# Mutating a nanobody against a polyhydroxyalkanoic acid system protein

The target is a polyhydroxyalkanoic acid system protein from Bdellovibrionales.

Target sequence: MPKFTIDHSSNHSAEEAYKKIKEFLSNDQDIRRFDPKIQCSFDDSAKCANLKGSQFKADMAVAAAGAGSKVSVTVDLPLMLTPFKGKVTETLQRKLAKYLG

Starting nanobody, numbered sequentially along its chain: QVQLQESGGGLVQAGGSLRLSCTTSGFISSDAVVSWFRQAPGEEREFVGAIRWSDGTTDYADSVEGRFTISRDNAKNTFYLQMNSLKTEDTAVYYCARFDPDEKGNLRWEDLAVWGQGTQVTVSS

The predicted pose of the binder on its target:
Amino acid sequence: MPKFTIDHSSNHSAEEAYKKIKEFLSNDQDIRRFDPKIQCSFDDSAKCANLKGSQFKADMAVAAAGAGSKVSVTVDLPLMLTPFKGKVTETLQRKLAKYLG
Amino acid sequence: QVQLQESGGGLVQAGGSLRLSCTTSGFISSDAVVSWFRQAPGEEREFVGAIRWSDGTTDYADSVEGRFTISRDNAKNTFYLQMNSLKTEDTAVYYCARFDPDEKGNLRWEDLAVWGQGTQVTVSS
């Protein structure tokens, strides 16, 4: 399955960025509407998350970067959703900017 | 407007083979992907496999890998699912779906596709 990664830099510390990401992944209604079967798991010590939908998977990781942080999202799109890679990328970039500034 | 019609379903004994067809109408973009799904009674639709229109790249669910083959005939706007070594657990309604890079709705992932009405496949032991 094709994978791609989106990086987002944040002025929040790694700890604060991870808390915001956890709230985003736990509560975002657009994700739940898109795939009602989505399940999230979190590793608080490693500051990472795994999303498993019925048709896709994604991994999210937060790392310290100077006084801020870097959020990396790796999306594993099935072949049938690859026509929508551009829209997925744009939507993720918008959501990350919204939740992390 | 895209429309899809499946055909070729029926009753077959375990170990047998069956070939499904999916004919699609309208313009087919180079990015389009056609996918086969199946749904057994009381279960959710399950991905079976997919093929990209432009280059024939395929992907299959683990449960059917090595037994099912997807192919296309661009001249006929038709896609096929060749099912070999059939098992009773392959019994389901089989749907084809066409995923285009399109301006479509935004609710569920299923809304990104146009779906056929389905064809029944029954595998007896």
């Amino acid at each position: 399955m094709p994978k791609f990664t989106i990086d987002h830099s944040s002025n929040h510390s790694a700890e604060e960025a991870y808390k915001k990401i956890k709230e985003f992944l736990s509560n975002d209604q657009d994700i739940r509407r898109f795939d009602p079967k989505i399940q999230c798991s979190f590793d608080d010590s490693a500051k990472c998350a795994n999303l498993k939908g019925s048709q896709f998977k994604a991994d999210m990781a937060v790392a310290a970067a100077g006084a801020g942080s870097k959020v990396s999202v790796t999306v594993d799109l099935p072949l049938m959703l690859t026509p929508f890679k551009g829209k997925v990328t744009e939507t993720l970039q918008r959501k990350l900017a919204k939740y992390l500034g | 407007q895209v429309q899809l019609q499946e055909s070729g379903g029926g009753l077959v004994q375990a170990g047998g083979s069956l070939r499904l067809s999916c004919t699609t109408s309208g313009f087919i973009s180079s990015d389009a992907v056609v996918s086969w799904f199946r749904q057994a009674p009381g279960e959710e639709r399950e991905f079976v496999g997919a093929i990209r229109w432009s280059d024939g790249t395929t992907d299959y669910a683990d449960s059917v890998e090595g037994r099912f083959t997807i192919s296309r005939d661009n001249a006929k706007n038709t896609f096929y699912l060749q099912m070999n070594s059939l098992k009773t657990e392959d019994t389901a309604v089989y749907y084809c779906a066409r995923f285009d890079p399109d301006e479509k709705g935004n609710l569920r992932w299923e809304d990104l596709a146009v779906w056929g009405q389905g064809t029944q496949v029954t595998v007896s032991s």

All structures and binding outcomes here come from computation rather than measurement.

## Round 1: Glu103→Trp

The binder's Glu103, in CDR3, makes no steady contact with the target. Would Glu103→Trp hurt binding?

Result: No, it is predicted to help, and this variant becomes the baseline. Trp103 rests against the target's Phe84 and Lys87. Its broad ring probably covers nonpolar surface that glutamate leaves unused.

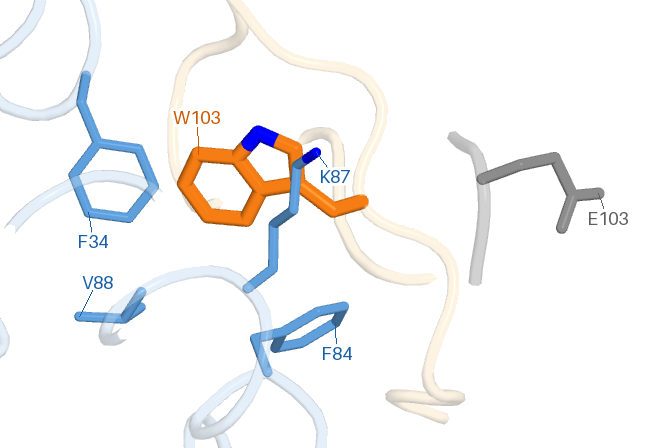
Glu103→Trp, with the old side chain (gray) overlaid on the pose of the new (orange), and target Phe34, Phe84, Lys87 and Val88 in blue. Only one of the repeated predictions is pictured each time, with dashes for its possible hydrogen bonds; a bond that most other predictions lack is treated as absent in the text.

## Round 2: Ala32→Ile

Ala32, in the binder's CDR1, has no lasting target contact. Is Ala32→Ile worth pursuing?

Result: Not for binding, which is predicted to stay about the same, so the baseline is kept. Isoleucine finds no steady partner either, and its extra bulk apparently goes unused.

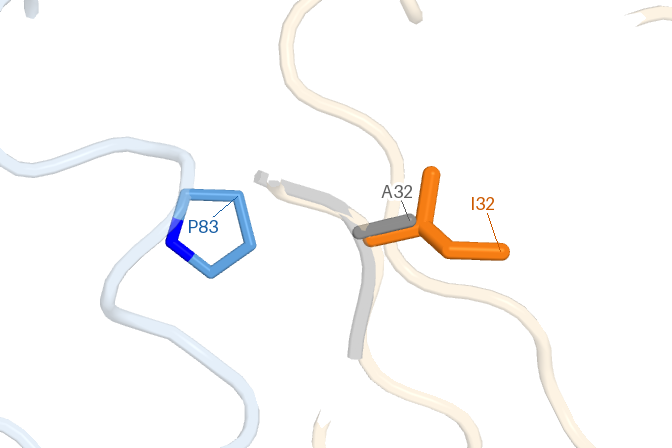
Ala32→Ile, shown with target Pro83.

## Round 3: Phe99→Trp

Phe99 in CDR3 lies against the target's Met80, Leu81 and Phe84. Does Phe99→Trp make binding stronger or weaker?

Result: Stronger, by prediction, and Trp99 joins the baseline. It touches the same residues, so the larger ring may simply fill this hydrophobic patch better. Elsewhere, binder Phe37 meets target Gln55, and binder Trp109 settles against target Asp35 and Ser54 while losing its hydrogen bond to the serine.

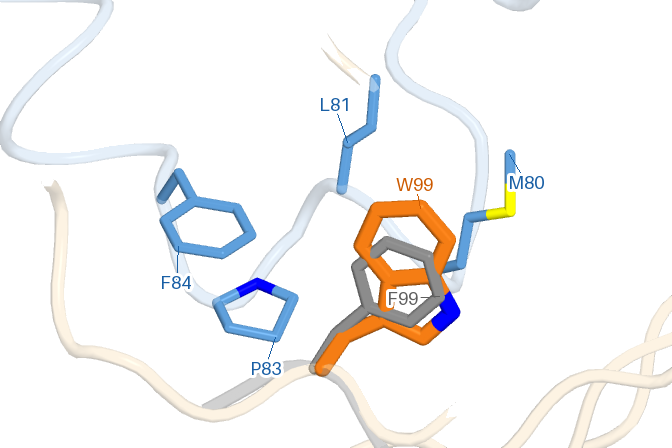
Phe99→Trp with target Met80, Leu81, Pro83 and Phe84.

## Round 4: Asp59→Asn + Asp100→Ala

Asp59 in CDR2 contacts the target's Leu79, while Asp100 in CDR3 only grazes target Pro83 and Phe84. What does mutating both do to complex formation?

Result: It is predicted to be strongly disfavoured, and the baseline stands. Asn59 still meets Leu79, and Ala100 grazes Phe84. The modest contact changes do not explain so large a loss, and neither mutation can be blamed alone.

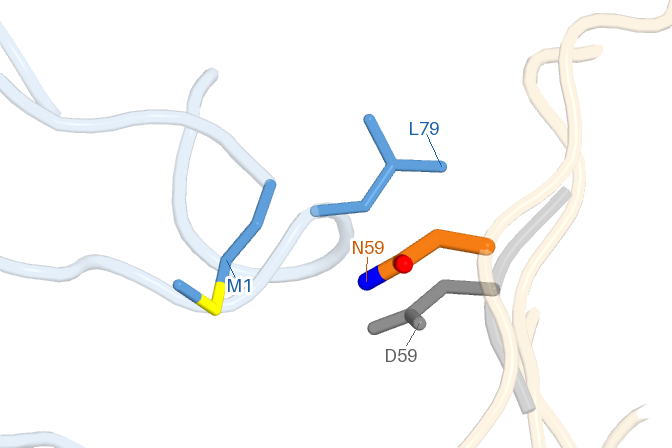
Asp59→Asn with target Met1 and Leu79.

## Round 5: Trp103→Asp

The binder's Trp103 leans on target Phe84 and Lys87. Would Trp103→Asp loosen the binder's hold?

Result: No, the prediction shows no real effect, and the baseline keeps tryptophan. Asp103 gives up the packing but forms a salt bridge with Lys87, which plausibly compensates. The original glutamate makes no such steady bridge, so negative charge alone seems insufficient.

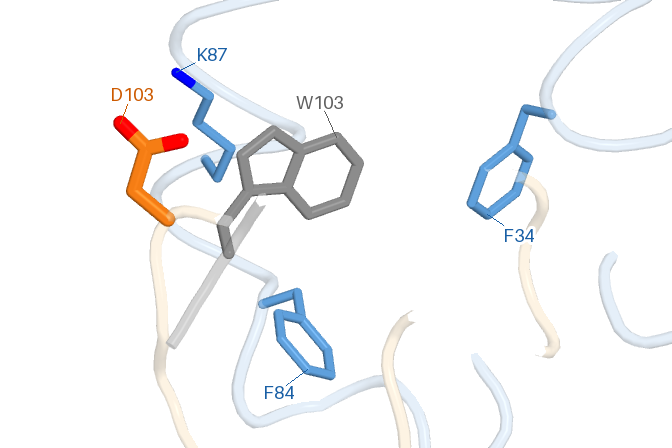
Trp103→Asp with target Phe34, Phe84 and Lys87.

## Round 6: Arg52→Phe

Arg52 in CDR2 lies along the target's Leu79. Is Arg52→Phe worth taking further?

Result: No, predicted binding is far worse, and Arg52 stays. Phe52 hardly reaches Leu79, and binder Trp109 loses contact with target Met80. A rigid ring may be unable to follow the surface as arginine's flexible chain does, even beside a hydrophobic partner.

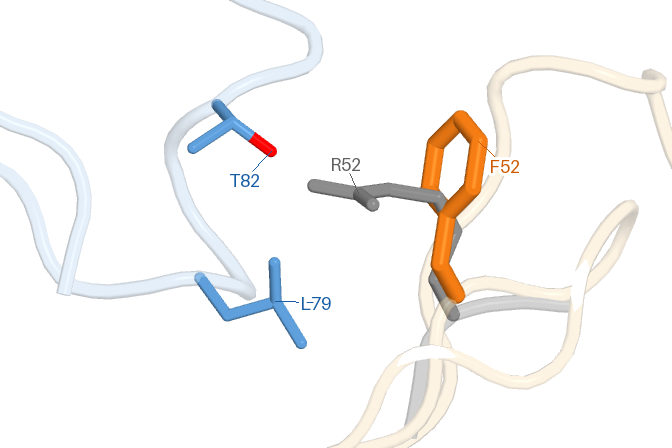
Arg52→Phe with target Leu79 and Thr82.

## Round 7: Thr57→Leu + Pro101→Met

Thr57 in CDR2 brushes target Leu79, and Pro101 in CDR3 sits against target Pro83. With both mutated, is binding stronger or weaker?

Result: Neither; it is computed to be about equal, and the baseline is unchanged. Leu57 still only brushes Leu79, while Met101 leaves Pro83 and grazes target Phe84. The contact between the prolines appears dispensable, though the mutations could be offsetting each other.

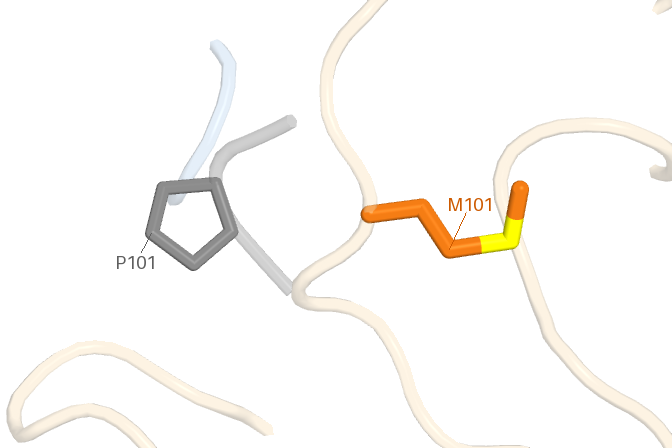
Pro101→Met, with the old binder overlaid on the new pose and no target residue near enough to draw.

## Round 8: Val33→Asp + Ser35→Gly

In CDR1, Val33 nestles against target Leu79, Met80 and Pro83, and Ser35 also touches Met80. How does complex formation respond to this pair of mutations?

Result: It is predicted to be heavily disfavoured, and neither is kept. No reliable bound arrangement emerges, so the new contacts are unknown. Burying a charge among nonpolar side chains is probably costly, and glycine may loosen the backbone, but these effects cannot be separated.

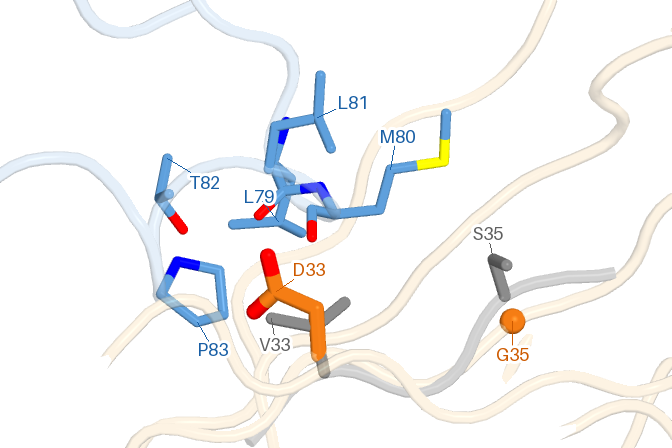
Val33→Asp + Ser35→Gly overlaid on the baseline pose, with target Leu79 through Pro83.

## Round 9: Trp103→Val

The binder's Trp103 spans target Phe84 and Lys87. Would Trp103→Val harm binding?

Result: Yes, it is predicted to, so Trp103 remains. Val103 keeps the Phe84 contact but misses Lys87. Tryptophan and aspartate both engage that lysine, whereas valine and glutamate do not, which suggests that reaching it is what counts here.

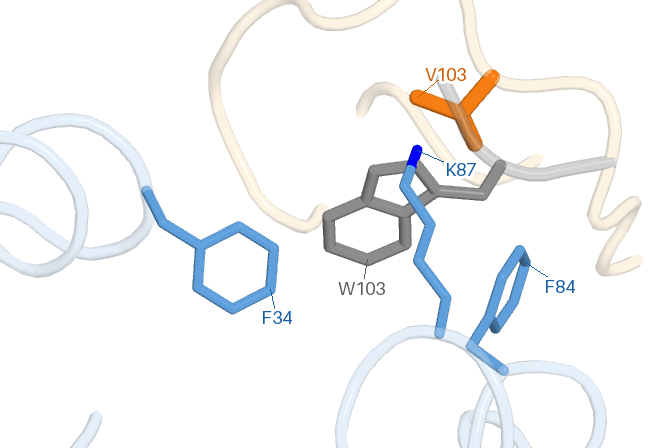
Trp103→Val with target Phe34, Phe84 and Lys87.

## Round 10: Ile51→Arg + Gly105→Asp

Ile51 in CDR2 skims target Leu79, and Gly105 in CDR3 has no steady target contact. Is this double mutation worth pursuing?

Result: Yes, it is predicted to bind better, and both mutations enter the baseline. Neither new side chain adds a contact itself. However, binder Arg52 gains a hydrogen bond to target Thr82, and binder Thr57 closes onto Leu79. The benefit may be indirect, and it cannot be assigned to either mutation.

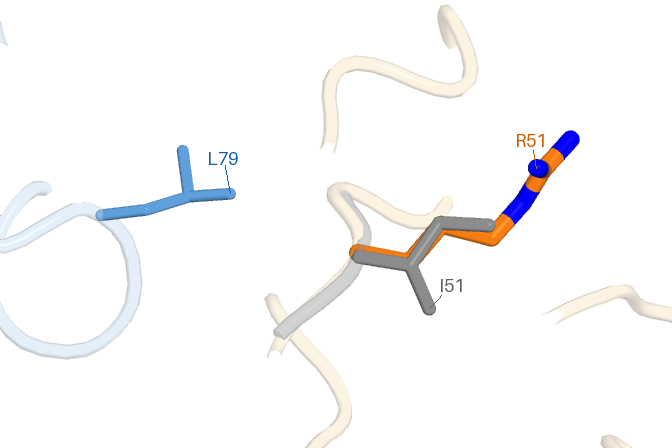
Ile51→Arg with target Leu79.

## Round 11: Trp109→Gln

Trp109 in CDR3 fits against target Phe34, Asp35, Ser54 and Gln55, and its backbone hydrogen-bonds to that of Phe34. Is binding stronger or weaker after Trp109→Gln?

Result: Much weaker, as modelled, and the baseline holds. Gln109 keeps the backbone bond and touches target Phe34 and Leu81, but loses Asp35, Ser54 and Gln55. A slim polar side chain probably cannot replace the ring's broad surface.

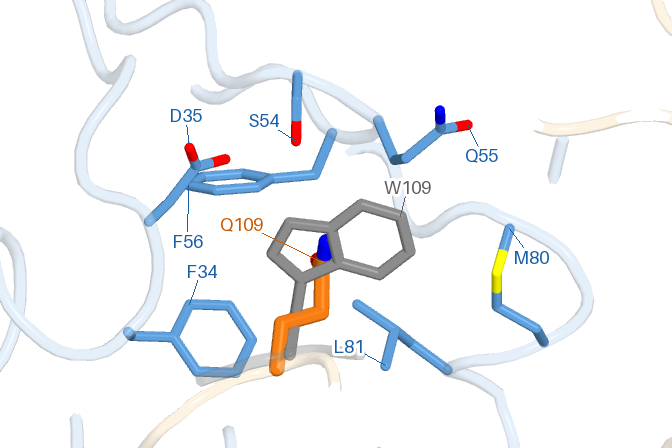
Trp109→Gln with target residues including Phe34, Asp35, Ser54, Gln55 and Leu81.

## Round 12: Thr57→Leu + Trp109→Lys

Binder Thr57 now rests on target Leu79, while binder Trp109 covers target Phe34, Asp35, Ser54 and Gln55. What do these mutations mean for complex formation?

Result: It is predicted to be much less favourable, and both are dropped. Leu57 retains Leu79. Lys109 keeps its Phe34 contacts and hydrogen-bonds to Ser54, but the remaining packing disappears, as does binder Arg52's bond to target Thr82. Round 11 makes the missing tryptophan the likelier cause, although this pair does not isolate it.

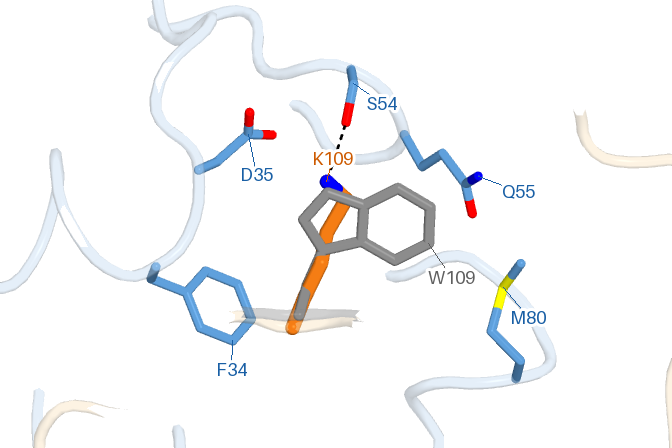
Trp109→Lys with target Phe34, Asp35, Ser54, Gln55 and Met80.

## Round 13: Arg51→Val + Trp99→Phe

Binder Arg51 only skims target Leu79, whereas binder Trp99 presses on target Met80, Leu81 and Phe84. Would mutating both hurt binding?

Result: Yes, a loss is predicted, and the baseline is retained. Val51 and Phe99 keep the same partners, though contacts slip elsewhere, including binder Arg52's bond to target Thr82. The smaller ring is a plausible cause given round 3, but Val51 may contribute.

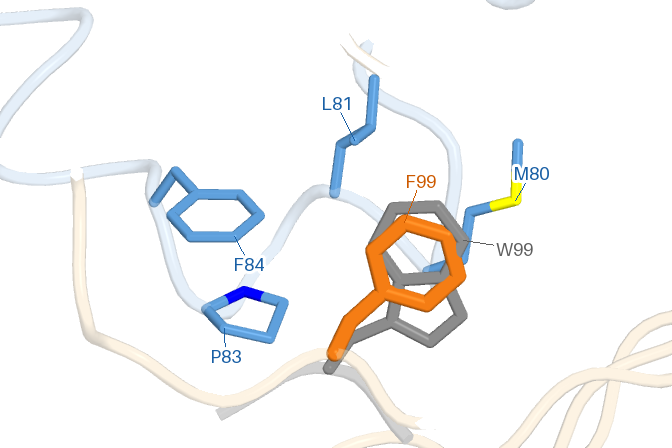
Trp99→Phe with target Met80, Leu81, Pro83 and Phe84.

## Round 14: Val33→Trp

The binder's Val33 sits among target Leu79, Met80 and Pro83. Does Val33→Trp merit pursuing?

Result: No, computed binding is far worse, so valine stays. Trp33 touches the same residues, but binder Ala50 and Thr57 come off Leu79, and binder Arg52 loses its bond to target Thr82. The large ring probably crowds a snug site and displaces CDR2.

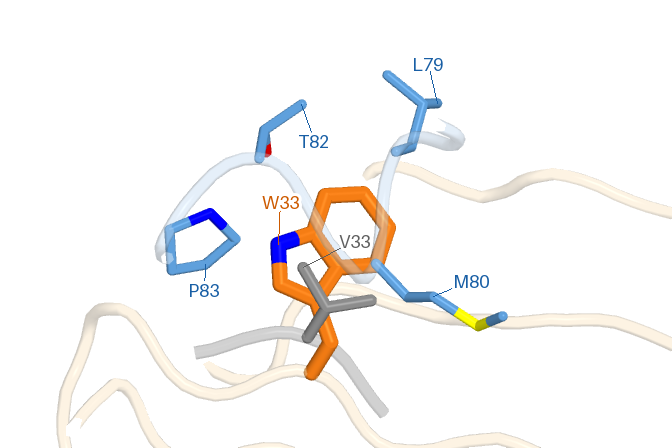
Val33→Trp with target Leu79, Met80, Thr82 and Pro83.

## Round 15: Trp99→Ile

The binder's Trp99 covers target Met80, Leu81 and Phe84. Which describes binding after Trp99→Ile, stronger or weaker?

Result: Weaker, by a large predicted margin, and Trp99 is kept. Ile99 holds Met80 and Phe84 but exchanges Leu81 for target Pro83. Since tryptophan also outperforms phenylalanine, this patch seems to need a wide aromatic face as well as hydrophobicity.

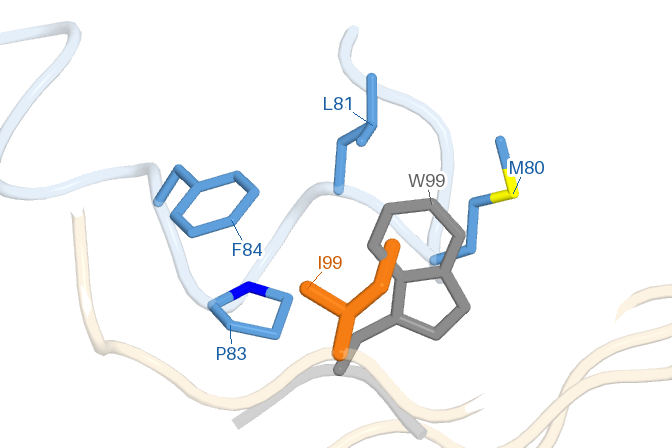
Trp99→Ile with target Met80, Leu81, Pro83 and Phe84.

## Round 16: Trp109→Val

The binder's Trp109 contacts target Phe34 and the loop residues Asp35, Ser54 and Gln55. How does Trp109→Val affect complex formation?

Result: It is predicted to be disfavoured, and the baseline stays. Val109 preserves the backbone bond and touches target Phe34, Gln55 and Leu81, but not Asp35 or Ser54. The loss is milder than with glutamine, perhaps because a nonpolar side chain retains more of the packing.

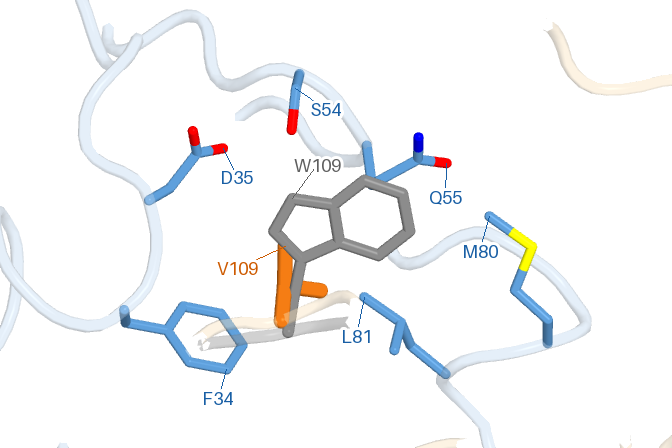
Trp109→Val with target Phe34, Asp35, Ser54, Gln55, Met80 and Leu81.

## Round 17: Arg51→Leu

The binder's Arg51 makes only glancing contact with target Leu79. Would Arg51→Leu weaken binding?

Result: No, little effect is predicted, and Arg51 remains in the baseline. Leu51 is just as peripheral. Binder Arg52 trades its bond to target Thr82 for contact with Leu79, binder Thr57 loses Leu79, and binder Asn106 meets target Arg33. Neither arginine at 51 nor the contacts gained in round 10 therefore look essential.

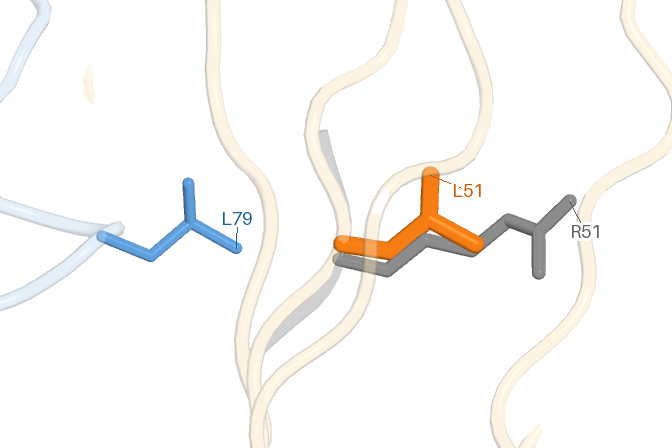
Arg51→Leu with target Leu79.

## Round 18: Trp99→Asp + Trp103→Asp

Binder Trp99 lies on target Met80, Leu81 and Phe84, and binder Trp103 on target Phe34, Phe84 and Lys87. Is replacing both with aspartate worthwhile?

Result: No, predicted binding is far worse, and the baseline is unchanged. The variant cannot be placed on the target with confidence. Asp103 alone is tolerated in round 5, so the likelier problem is a charge facing the hydrophobic patch at position 99, though losing both rings may compound it.

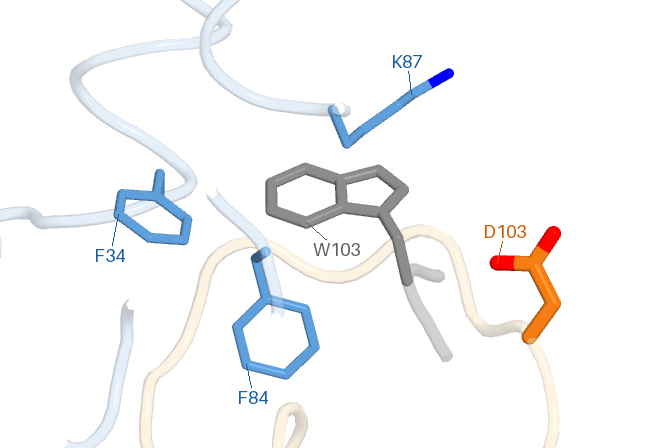
Trp103→Asp overlaid on the baseline pose, with target Phe34, Phe84 and Lys87.

## The best design

The best design is the baseline from round 10, carrying Ile51→Arg + Phe99→Trp + Glu103→Trp + Gly105→Asp. It is predicted to bind far better than the starting nanobody, and its interface is modelled with confidence.

Final sequence: QVQLQESGGGLVQAGGSLRLSCTTSGFISSDAVVSWFRQAPGEEREFVGARRWSDGTTDYADSVEGRFTISRDNAKNTFYLQMNSLKTEDTAVYYCARWDPDWKDNLRWEDLAVWGQGTQVTVSS

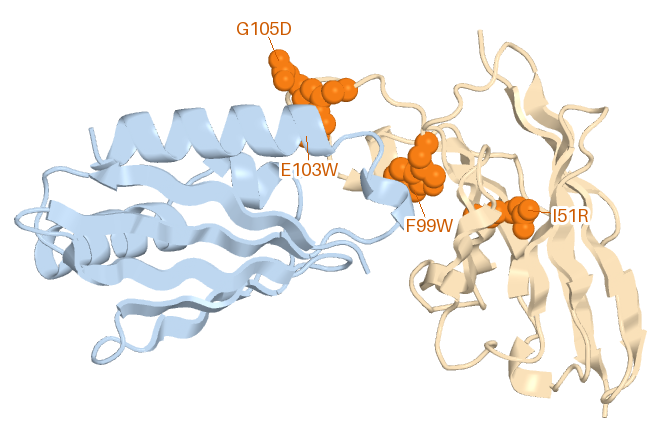
The final complex, with the target pale blue, the binder pale orange and side chains that differ from the start as orange spheres.

## What this target wants

The predictions favour a binder that covers the target's nonpolar helical residues Phe34, Leu79, Met80 and Leu81, along with neighbouring Pro83 and Phe84. CDR3 carries much of this interface. Tryptophan is the best residue tried at binder position 99, and also at 109, where it extends to the target's Ser54 and Gln55. Position 103 does best when it engages target Lys87, through either tryptophan packing or an aspartate salt bridge.

Around target Leu79, the predictions favour keeping the binder's compact, nonpolar Val33 and flexible Arg52. Binder Asp59 and Asp100 are also safest retained, although they are tested only together. Arg51 and Asp105 help as a pair for unclear reasons, with leucine serving about equally at 51. Larger hydrophobic residues at 32, or at 57 and 101 together, bring no predicted gain.

The binder changes to avoid are smaller or polar side chains at 99 and 109, bulky aromatics at 33 and 52, and probably negative charge at 33 or 99, where it would face the target's hydrophobic surface.